The binder, a 120-residue nanobody, covered a largely helical surface of the bacterial ribonuclease VapC, where acidic and basic side chains lay beside a small hydrophobic patch and a short loop. This document describes computed structures and predicted binding effects, none of them measured.

Target sequence: MTVFLDTNLLVYAQSRDAKSETARQIILEGGVISVQVLNEFTSVLRRKFSMTWDELAEALDDVRTALDTIRPIDLETHSAAVELAREHGLNFYDALIVAAALEAGCDQLLTEDMQAGRRINGLAIVNPFRR

Starting binder sequence: QVQLQESGGGSVQAGGSLRLSCVASGSPISQYKMDWYRQAPGKQRELVAGISLLGRTKYGDFVKGRFTISRDNAKNTVYLQMDSLKPEDTAVYYCAAILVPRTGDDGIYWGHGTQVTVSS

The two are predicted to dock like this:
Amino acid sequence: MTVFLDTNLLVYAQSRDAKSETARQIILEGGVISVQVLNEFTSVLRRKFSMTWDELAEALDDVRTALDTIRPIDLETHSAAVELAREHGLNFYDALIVAAALEAGCDQLLTEDMQAGRRINGLAIVNPFRR
Amino acid sequence: QVQLQESGGGSVQAGGSLRLSCVASGSPISQYKMDWYRQAPGKQRELVAGISLLGRTKYGDFVKGRFTISRDNAKNTVYLQMDSLKPEDTAVYYCAAILVPRTGDDGIYWGHGTQVTVSS
């Protein structure tokens, strides 16, 4: 079983939140992300946590070391995301994450933000923080 | 706030091994980067090893290959396995916990240290 991780899991891993230990455990079990997830993670750490570039570089190194698979985003992924957004009523960046997860052949997308329990083209949308 | 207590120091002959432990109380170490530092008499405190929230390790240049840092969050403990010890490794070894995310203050908590003495 291969899981794709949404940006919020990475953000929780760098937090002192009730969900933070769960997020760190999930990341340590492995998974797939895309470069777009890294871009969003970088932006959030700068804005929400006011991390210096040195602190952020360490957080990025942690993620890159813990997750063996970080996939690029190309035109095919973008085109698939546009279609998914139209077909399933997703905002574009959610659709881009779903497109990347499908392209990677993942069984599940772990996210807090999309409707848990739905399936999109065989991809199960799972909220790992239920309750 | 986290409180740290080192143990496992002592005297050993060159080429020997020691395992240092750092037990934390007051907070779970899962919230902290954990480092080992050392300080020899008349010298400044220097980084020996560090381990991140997600287990990424880093080592001082002088240590590469001989020491291994690890953490066990369930036991609230950090370890430093020291192999192939040399007389120049003689120092007081300190455990440090660095809060993540930092608040812009120091956010660094220190143990009391444990003496390591390596004789030739």

Residues were numbered sequentially along each chain, not by an antibody scheme. In the starting design, the binder's CDR1 loop reached target Glu21, Arg24 and Glu58. CDR2 lay against target Arg24, Ile27 and Leu28 and the helix bearing Glu58, Asp61, Asp62 and Thr65, while CDR3 met the target's Ser15–Arg16 loop. All mutations were made in the binder, and each mutant was compared with the best design so far, termed the baseline.

K58Y replaced a CDR2 lysine that formed a salt bridge with target Glu58. The variant was predicted to bind far less tightly than the baseline. No reliable binding pose emerged. Losing the charge pair probably contributed, although the bulky ring may also have been hard to accommodate.

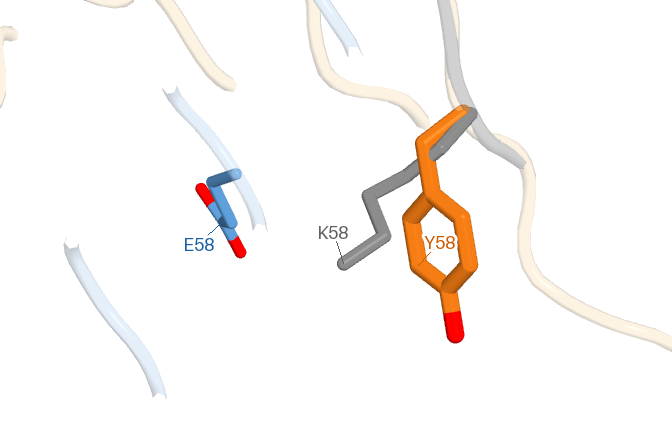
K58Y laid onto the earlier pose beside target Glu58, with the old side chain gray, the new one orange and target residues blue. Only one of the repeated predictions is pictured each time, with dashes for its possible hydrogen bonds; the text follows the consensus of the predictions, so the two can differ.

In R56H+R102P, the outgoing CDR2 arginine had packed against target Asp61, Asp62 and Thr65 and formed a salt bridge with Asp62, while the CDR3 arginine had only grazed Glu55. The substitutions enhanced predicted affinity, and both entered the baseline. His56 gave up the salt bridge but hydrogen-bonded to Thr65 and, through its backbone, to Asp62. Pro102 rested on target Met51 and Glu55. Binder Leu53 gained a backbone hydrogen bond to Asp62 as Ser52 lost its own bond there. A closer CDR2 fit or a stiffer CDR3 could explain the gain.

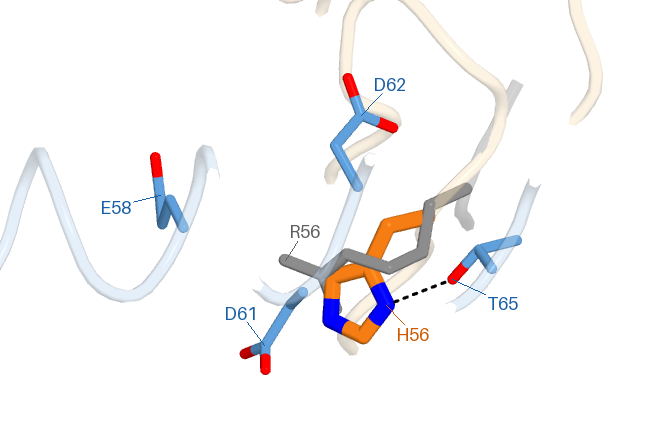
R56H with target Glu58, Asp61, Asp62 and Thr65.

S52A removed the hydroxyl from a CDR2 serine that now only packed against target Asp62. With this mutation the modelled complex was more stable, and Ala52 was carried forward. It kept the Asp62 contact, while binder Leu53 gained packing on target Arg24 and Leu54 on Val63. Shedding a hydroxyl that no longer bonded to the target may have let the loop settle closer.

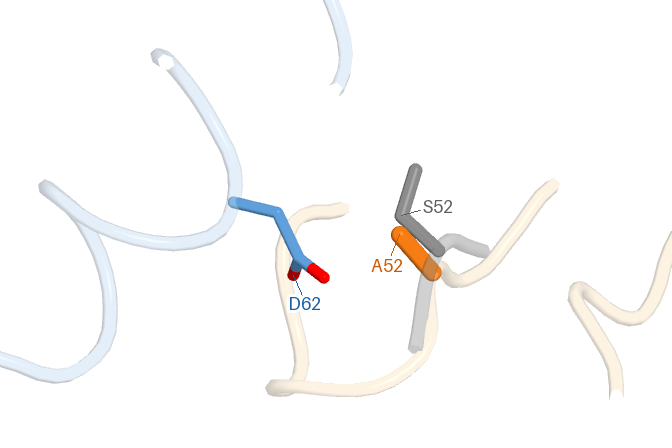
S52A beside target Asp62.

G55H+T103W enlarged a CDR2 glycine whose backbone bonded to target Asp62 and a CDR3 threonine that skimmed Arg16. Once these were introduced, the nanobody became a weaker binder in the prediction. His55 kept the bond and reached target Leu28, but Trp103 made little contact, and binder Val100 and Pro101 lost contacts with target Gln14, Ser15 and Arg16. The added bulk may have unseated CDR3.

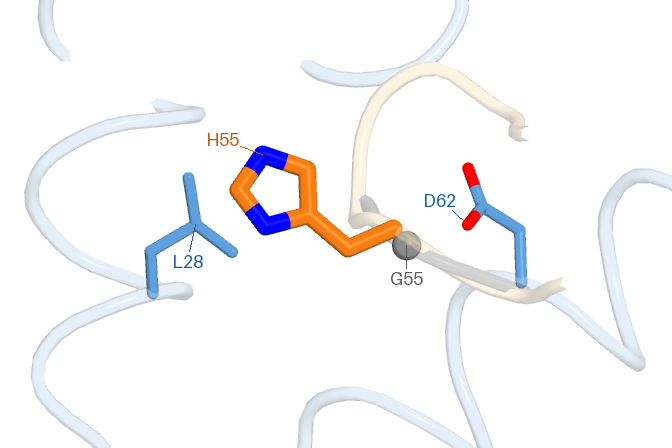
G55H with target Leu28 and Asp62.

P28S+T103S+D105E altered CDR1 Pro28 and CDR3 Asp105, neither in steady contact with the target, along with the peripheral Thr103. The variant was expected to bind about as well as the baseline, which was retained. None of the new side chains engaged the target, consistent with positions outside the interface.

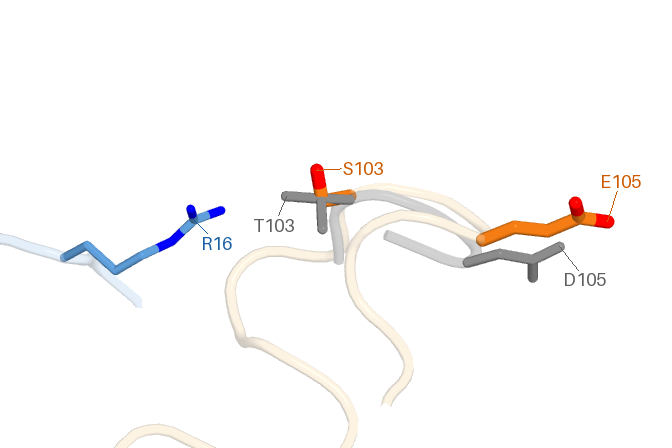
T103S and D105E, shown with target Arg16.

H56R+L99E+P102R restored both original arginines and replaced CDR3 Leu99, which packed on target Arg16. His56 had bonded to target Asp62 and Thr65, and Pro102 had rested on Glu55. The substitutions greatly reduced predicted affinity. The binder adopted a different pose, with Arg102 forming salt bridges to target Asp6, Glu40 and Asp94, Arg56 pairing with Glu55, and Glu99 making no steady contact. The new charge pairs apparently could not replace the original interface.

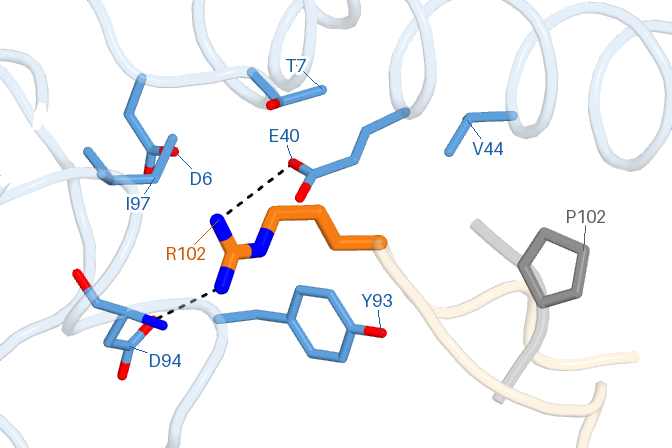
P102R, with the old binder laid onto the new pose, among target Asp6, Glu40, Tyr93 and Asp94.

L54Y changed the CDR2 leucine nestled among target Arg24, Ile27, Leu28, Asp62, Val63 and Ala66. With tyrosine there, the computed complex was much less stable. The ring touched the same residues, but binder His56 lost its hydrogen bond to target Thr65. A larger, more polar side chain may have fitted this mostly aliphatic patch poorly, though the contacts hardly accounted for so large a loss.

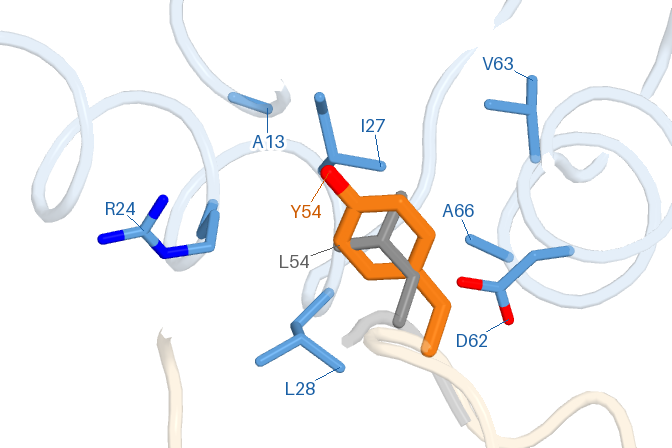
L54Y among target Arg24, Ile27, Leu28, Asp62, Val63 and Ala66.

L53G removed a CDR2 side chain that packed on target Gln14 and Arg24, at a position whose backbone bonded to Asp62. The mutant became a far weaker binder by prediction, and no dependable pose was found. Glycine offers no side-chain packing and adds flexibility, which may have loosened the segment holding Asp62.

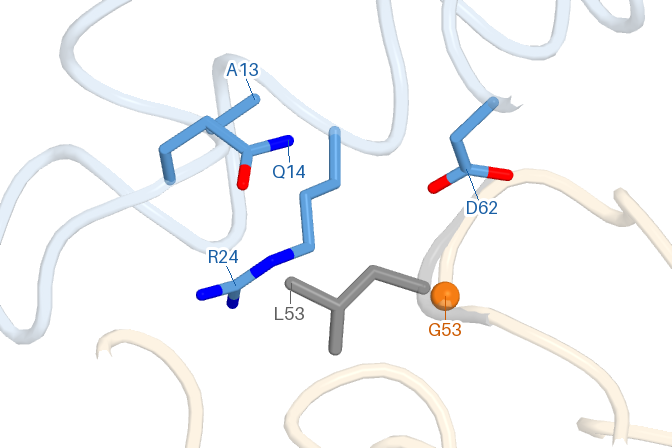
L53G with target Ala13, Gln14, Arg24 and Asp62.

I29V+S30H+D105E combined conservative changes at two noncontacting positions with replacement of CDR1 Ser30, which hydrogen-bonded to target Glu21 and, by its backbone, to Arg24. The variant was predicted to bind more tightly and became the baseline. His30 packed against Glu21 in place of those bonds, while Val29 and Glu105 stayed clear of the target. The ring's broader contact was a plausible cause, but an effect of Val29 on loop shape could not be excluded.

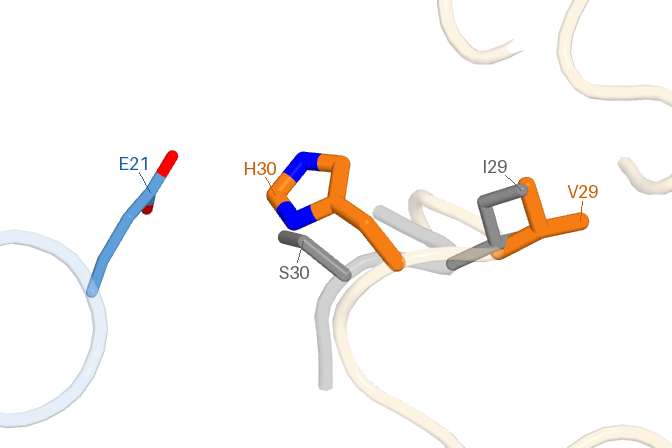
S30H and I29V, shown with target Glu21.

L53W+V100R+P101Y enlarged Leu53, which lay on target Arg24, and two CDR3 residues. Val100 had packed on target Gln14 and Pro101 on Ser15 and Phe49, both with backbone bonds to Arg16. The substitutions lowered predicted affinity. Trp53 added contact with Gln14, Arg100 moved to Phe49 and Met51, and Tyr101 packed on Arg16 without the backbone bond. Binder Asp106 also came near target Glu55, so charge repulsion may have compounded a poorer CDR3 fit.

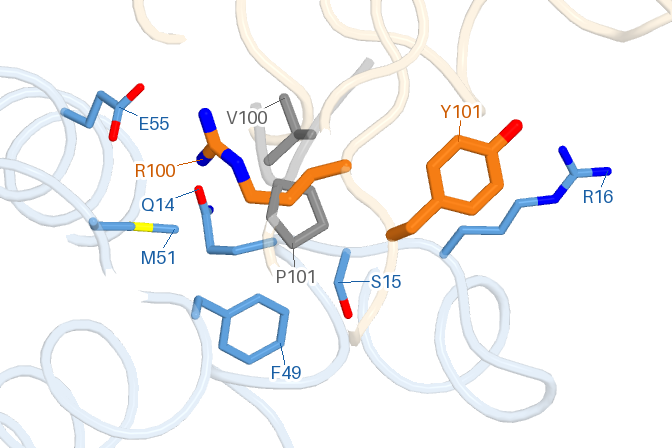
V100R and P101Y with target Gln14, Ser15, Arg16, Phe49 and Met51.

L54P+G55S+P101D replaced the leucine on the hydrophobic patch, the neighboring glycine bonded to target Asp62, and the proline against Ser15 and Phe49. With these mutations the complex was expected to be far less stable. It had no well-defined pose. Proline lacks a backbone NH and could have disrupted bonding to Asp62, although any of the changes may have contributed.

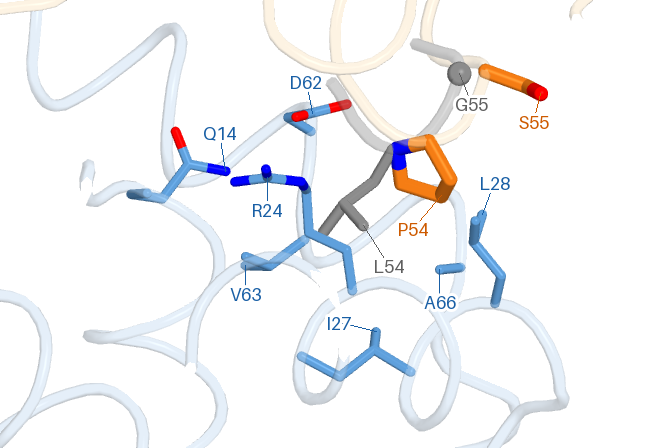
L54P and G55S laid onto the earlier pose, with target Arg24, Ile27, Leu28 and Asp62.

L99W+P102D altered the CDR3 residues that packed on target Arg16 and Glu55, respectively. Once they were introduced, the predicted binding became much weaker. Trp99 still lay on Arg16, but Asp102 left Glu55 and only brushed Arg16, and binder Val100 lost its hold on target Gln14 and Arg16. Replacing a rigid proline with an acid near Glu55 may have rearranged the loop.

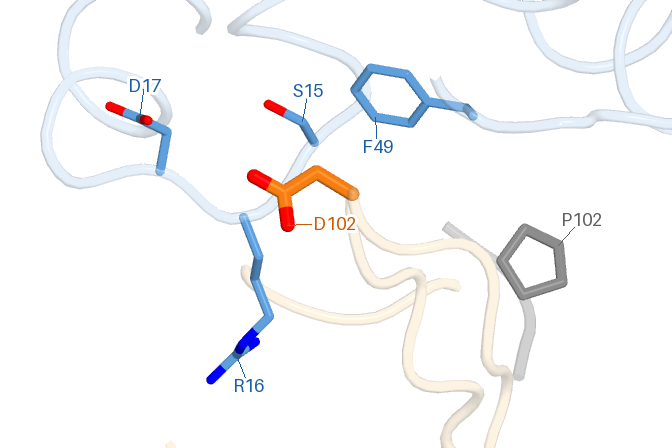
P102D, with the old binder laid onto the new pose, near target Ser15, Arg16, Asp17 and Phe49.

L54F+K58T changed both the CDR2 leucine against target Ile27 and Leu28 and the lysine paired with target Glu58. The variant was computed to bind less tightly than the baseline. Phe54 stayed on the patch and reached Ala66, Thr58 made no steady contact, and binder His56 lost touch with target Thr65. Tyrosine at 54 had also broken the Thr65 bond, suggesting that a ring there displaced the loop. The missing salt bridge may have added to the cost.

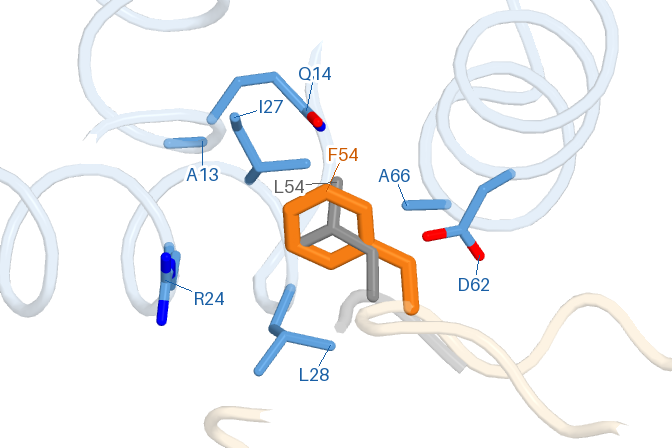
L54F among target Arg24, Ile27, Leu28, Asp62 and Ala66.

K33R+P102E exchanged the CDR1 lysine that formed a salt bridge with target Glu58 and the proline resting on Glu55. The substitutions sharply reduced predicted affinity. Arg33 preserved the bridge, whereas Glu102 moved to target Ser15, Arg16 and Phe49. Binder Val100 and Pro101 lost packing, and His56 lost its Thr65 bond. A new salt bridge from binder Glu105 to Arg16 evidently did not offset what looked like a displaced CDR3.

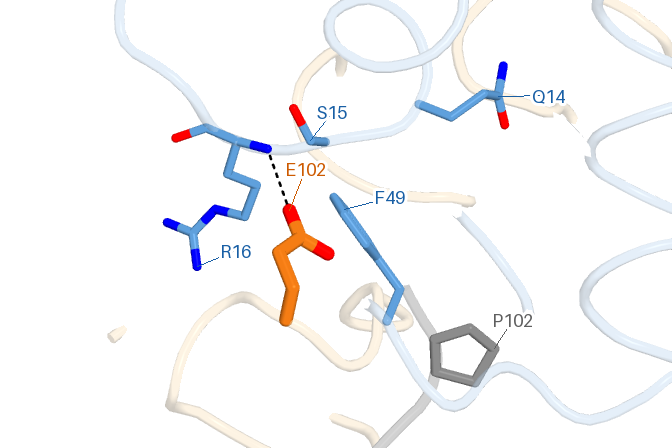
P102E, with the old binder laid onto the new pose, near target Gln14, Ser15, Arg16 and Phe49.

H30F+V100I+P102L placed larger hydrophobic side chains at positions touching target Glu21, Gln14 and Arg16, and Glu55, respectively. With these changes the modelled complex was far less stable. Phe30 still packed on Glu21, but Ile100 and Leu102 made only glancing contacts, and the backbone bonds from binder positions 100 and 101 to Arg16 disappeared. CDR3 seemed to depend more on shape than on hydrophobicity.

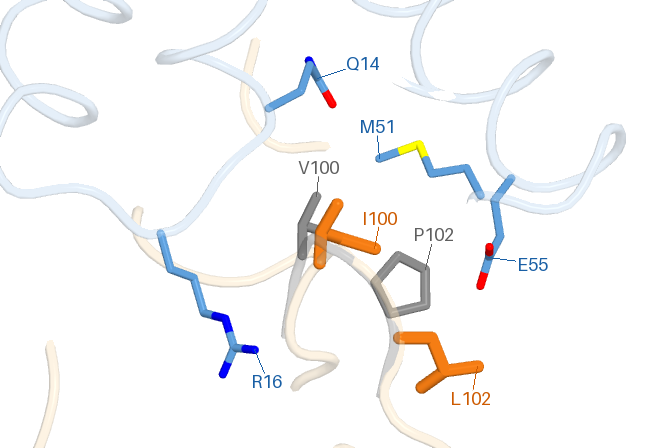
V100I and P102L with target Gln14, Arg16, Met51 and Glu55.

K33S+H56R+V100S replaced the CDR1 partner of target Glu58, the histidine bonded to Thr65 and the valine on Gln14. The resulting nanobody was a weaker binder in the model. Ser33 lost the salt bridge, and Arg56 traded the Thr65 hydrogen bond for a bridge to target Asp61. Ser100 hydrogen-bonded to Gln14 and kept the backbone bond to Arg16. The new polar contacts apparently fell short of those surrendered.

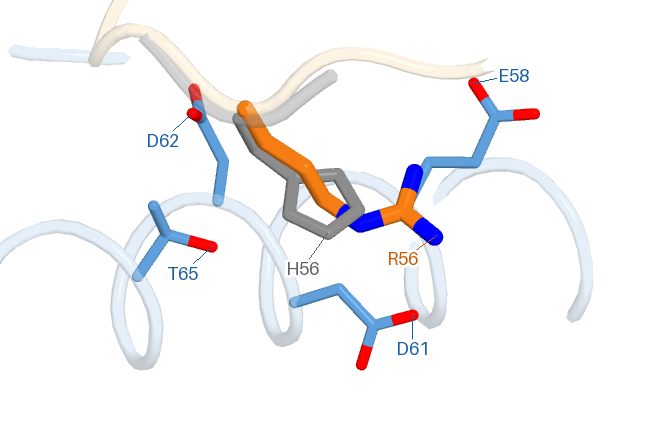
H56R with target Glu58, Asp61, Asp62 and Thr65.

P101D changed only the CDR3 proline that packed on target Ser15 and Phe49 and bonded through its backbone to Arg16. The variant was expected to bind far less tightly than the baseline. Asp101 formed a salt bridge with Arg16, but the proline's contacts vanished, as did those of binder Val100 with Gln14 and Arg16 and of Pro102 with Glu55. The proline probably held the loop in a shape that a charge pair could not maintain.

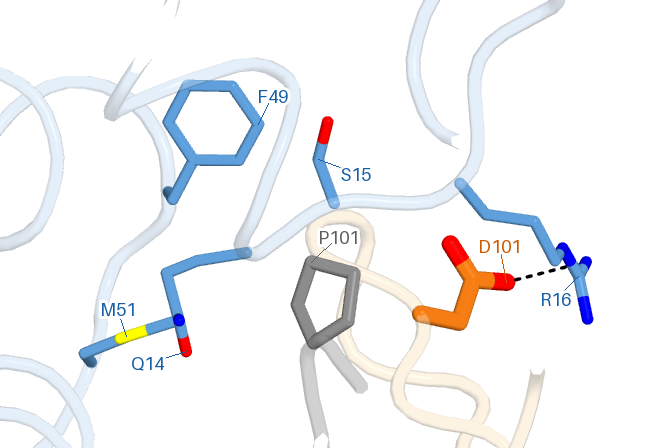
P101D with target Gln14, Ser15, Arg16, Phe49 and Met51.

L99F+P101N replaced the same proline together with the leucine lying on target Arg16. The substitutions greatly lowered predicted affinity. Phe99 kept its packing, but Asn101 scarcely reached target Phe49, and binder Val100 and Pro102 lost the same contacts as with P101D. The recurrence with a neutral side chain pointed to loss of the proline, more than added charge, as the likely cause.

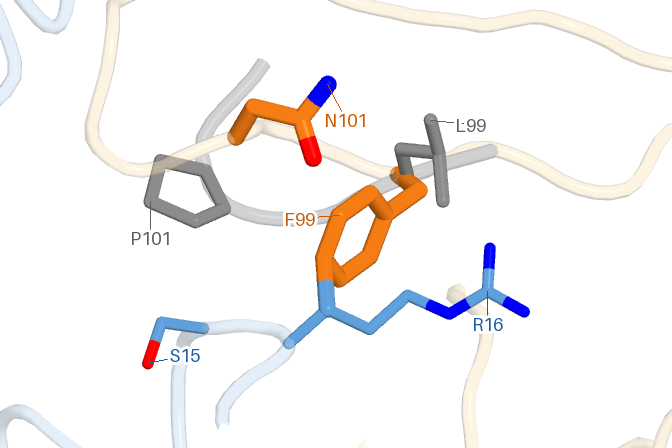
P101N and L99F, with the old binder laid onto the new pose, beside target Ser15 and Arg16.

The best design overall carried I29V+S30H+S52A+R56H+R102P+D105E. It was predicted to bind far more tightly than the starting nanobody, and its interface was modelled with confidence.

Final binder sequence: QVQLQESGGGSVQAGGSLRLSCVASGSPVHQYKMDWYRQAPGKQRELVAGIALLGHTKYGDFVKGRFTISRDNAKNTVYLQMDSLKPEDTAVYYCAAILVPPTGEDGIYWGHGTQVTVSS

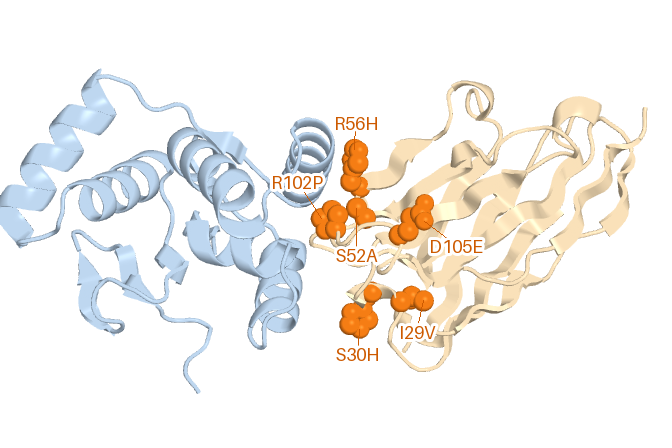
The final complex, with the target pale blue, the binder pale orange and side chains that differ from the start as orange spheres.

Against this target, the predictions favored a compact CDR2 whose backbone at positions 53 to 56 hydrogen-bonded to target Asp62. This segment was best served by alanine at 52, leucine at 53 against target Arg24, and leucine at 54 on Ile27, Leu28 and Val63. Glycine at 55 and a histidine at 56 reaching target Thr65 completed it, though neither was tested alone. Positive side chains at binder positions 33 and 58 paired with target Glu58, and histidine at 30 covered Glu21. In CDR3, the predictions favored Leu99, Val100, Pro101 and Pro102, which fitted target Gln14, Ser15, Arg16, Phe49 and Glu55 through packing and backbone bonds.

The clearest changes to avoid were glycine at 53, tyrosine at 54 or 58, and aspartate at 101, each of which alone caused a large predicted loss. Every mutant that gave up Pro101 or Pro102 also fared worse, usually with other mutations present. Despite the target's many charges, the predictions did not favor new salt bridges gained at the expense of loop shape and existing hydrogen bonds.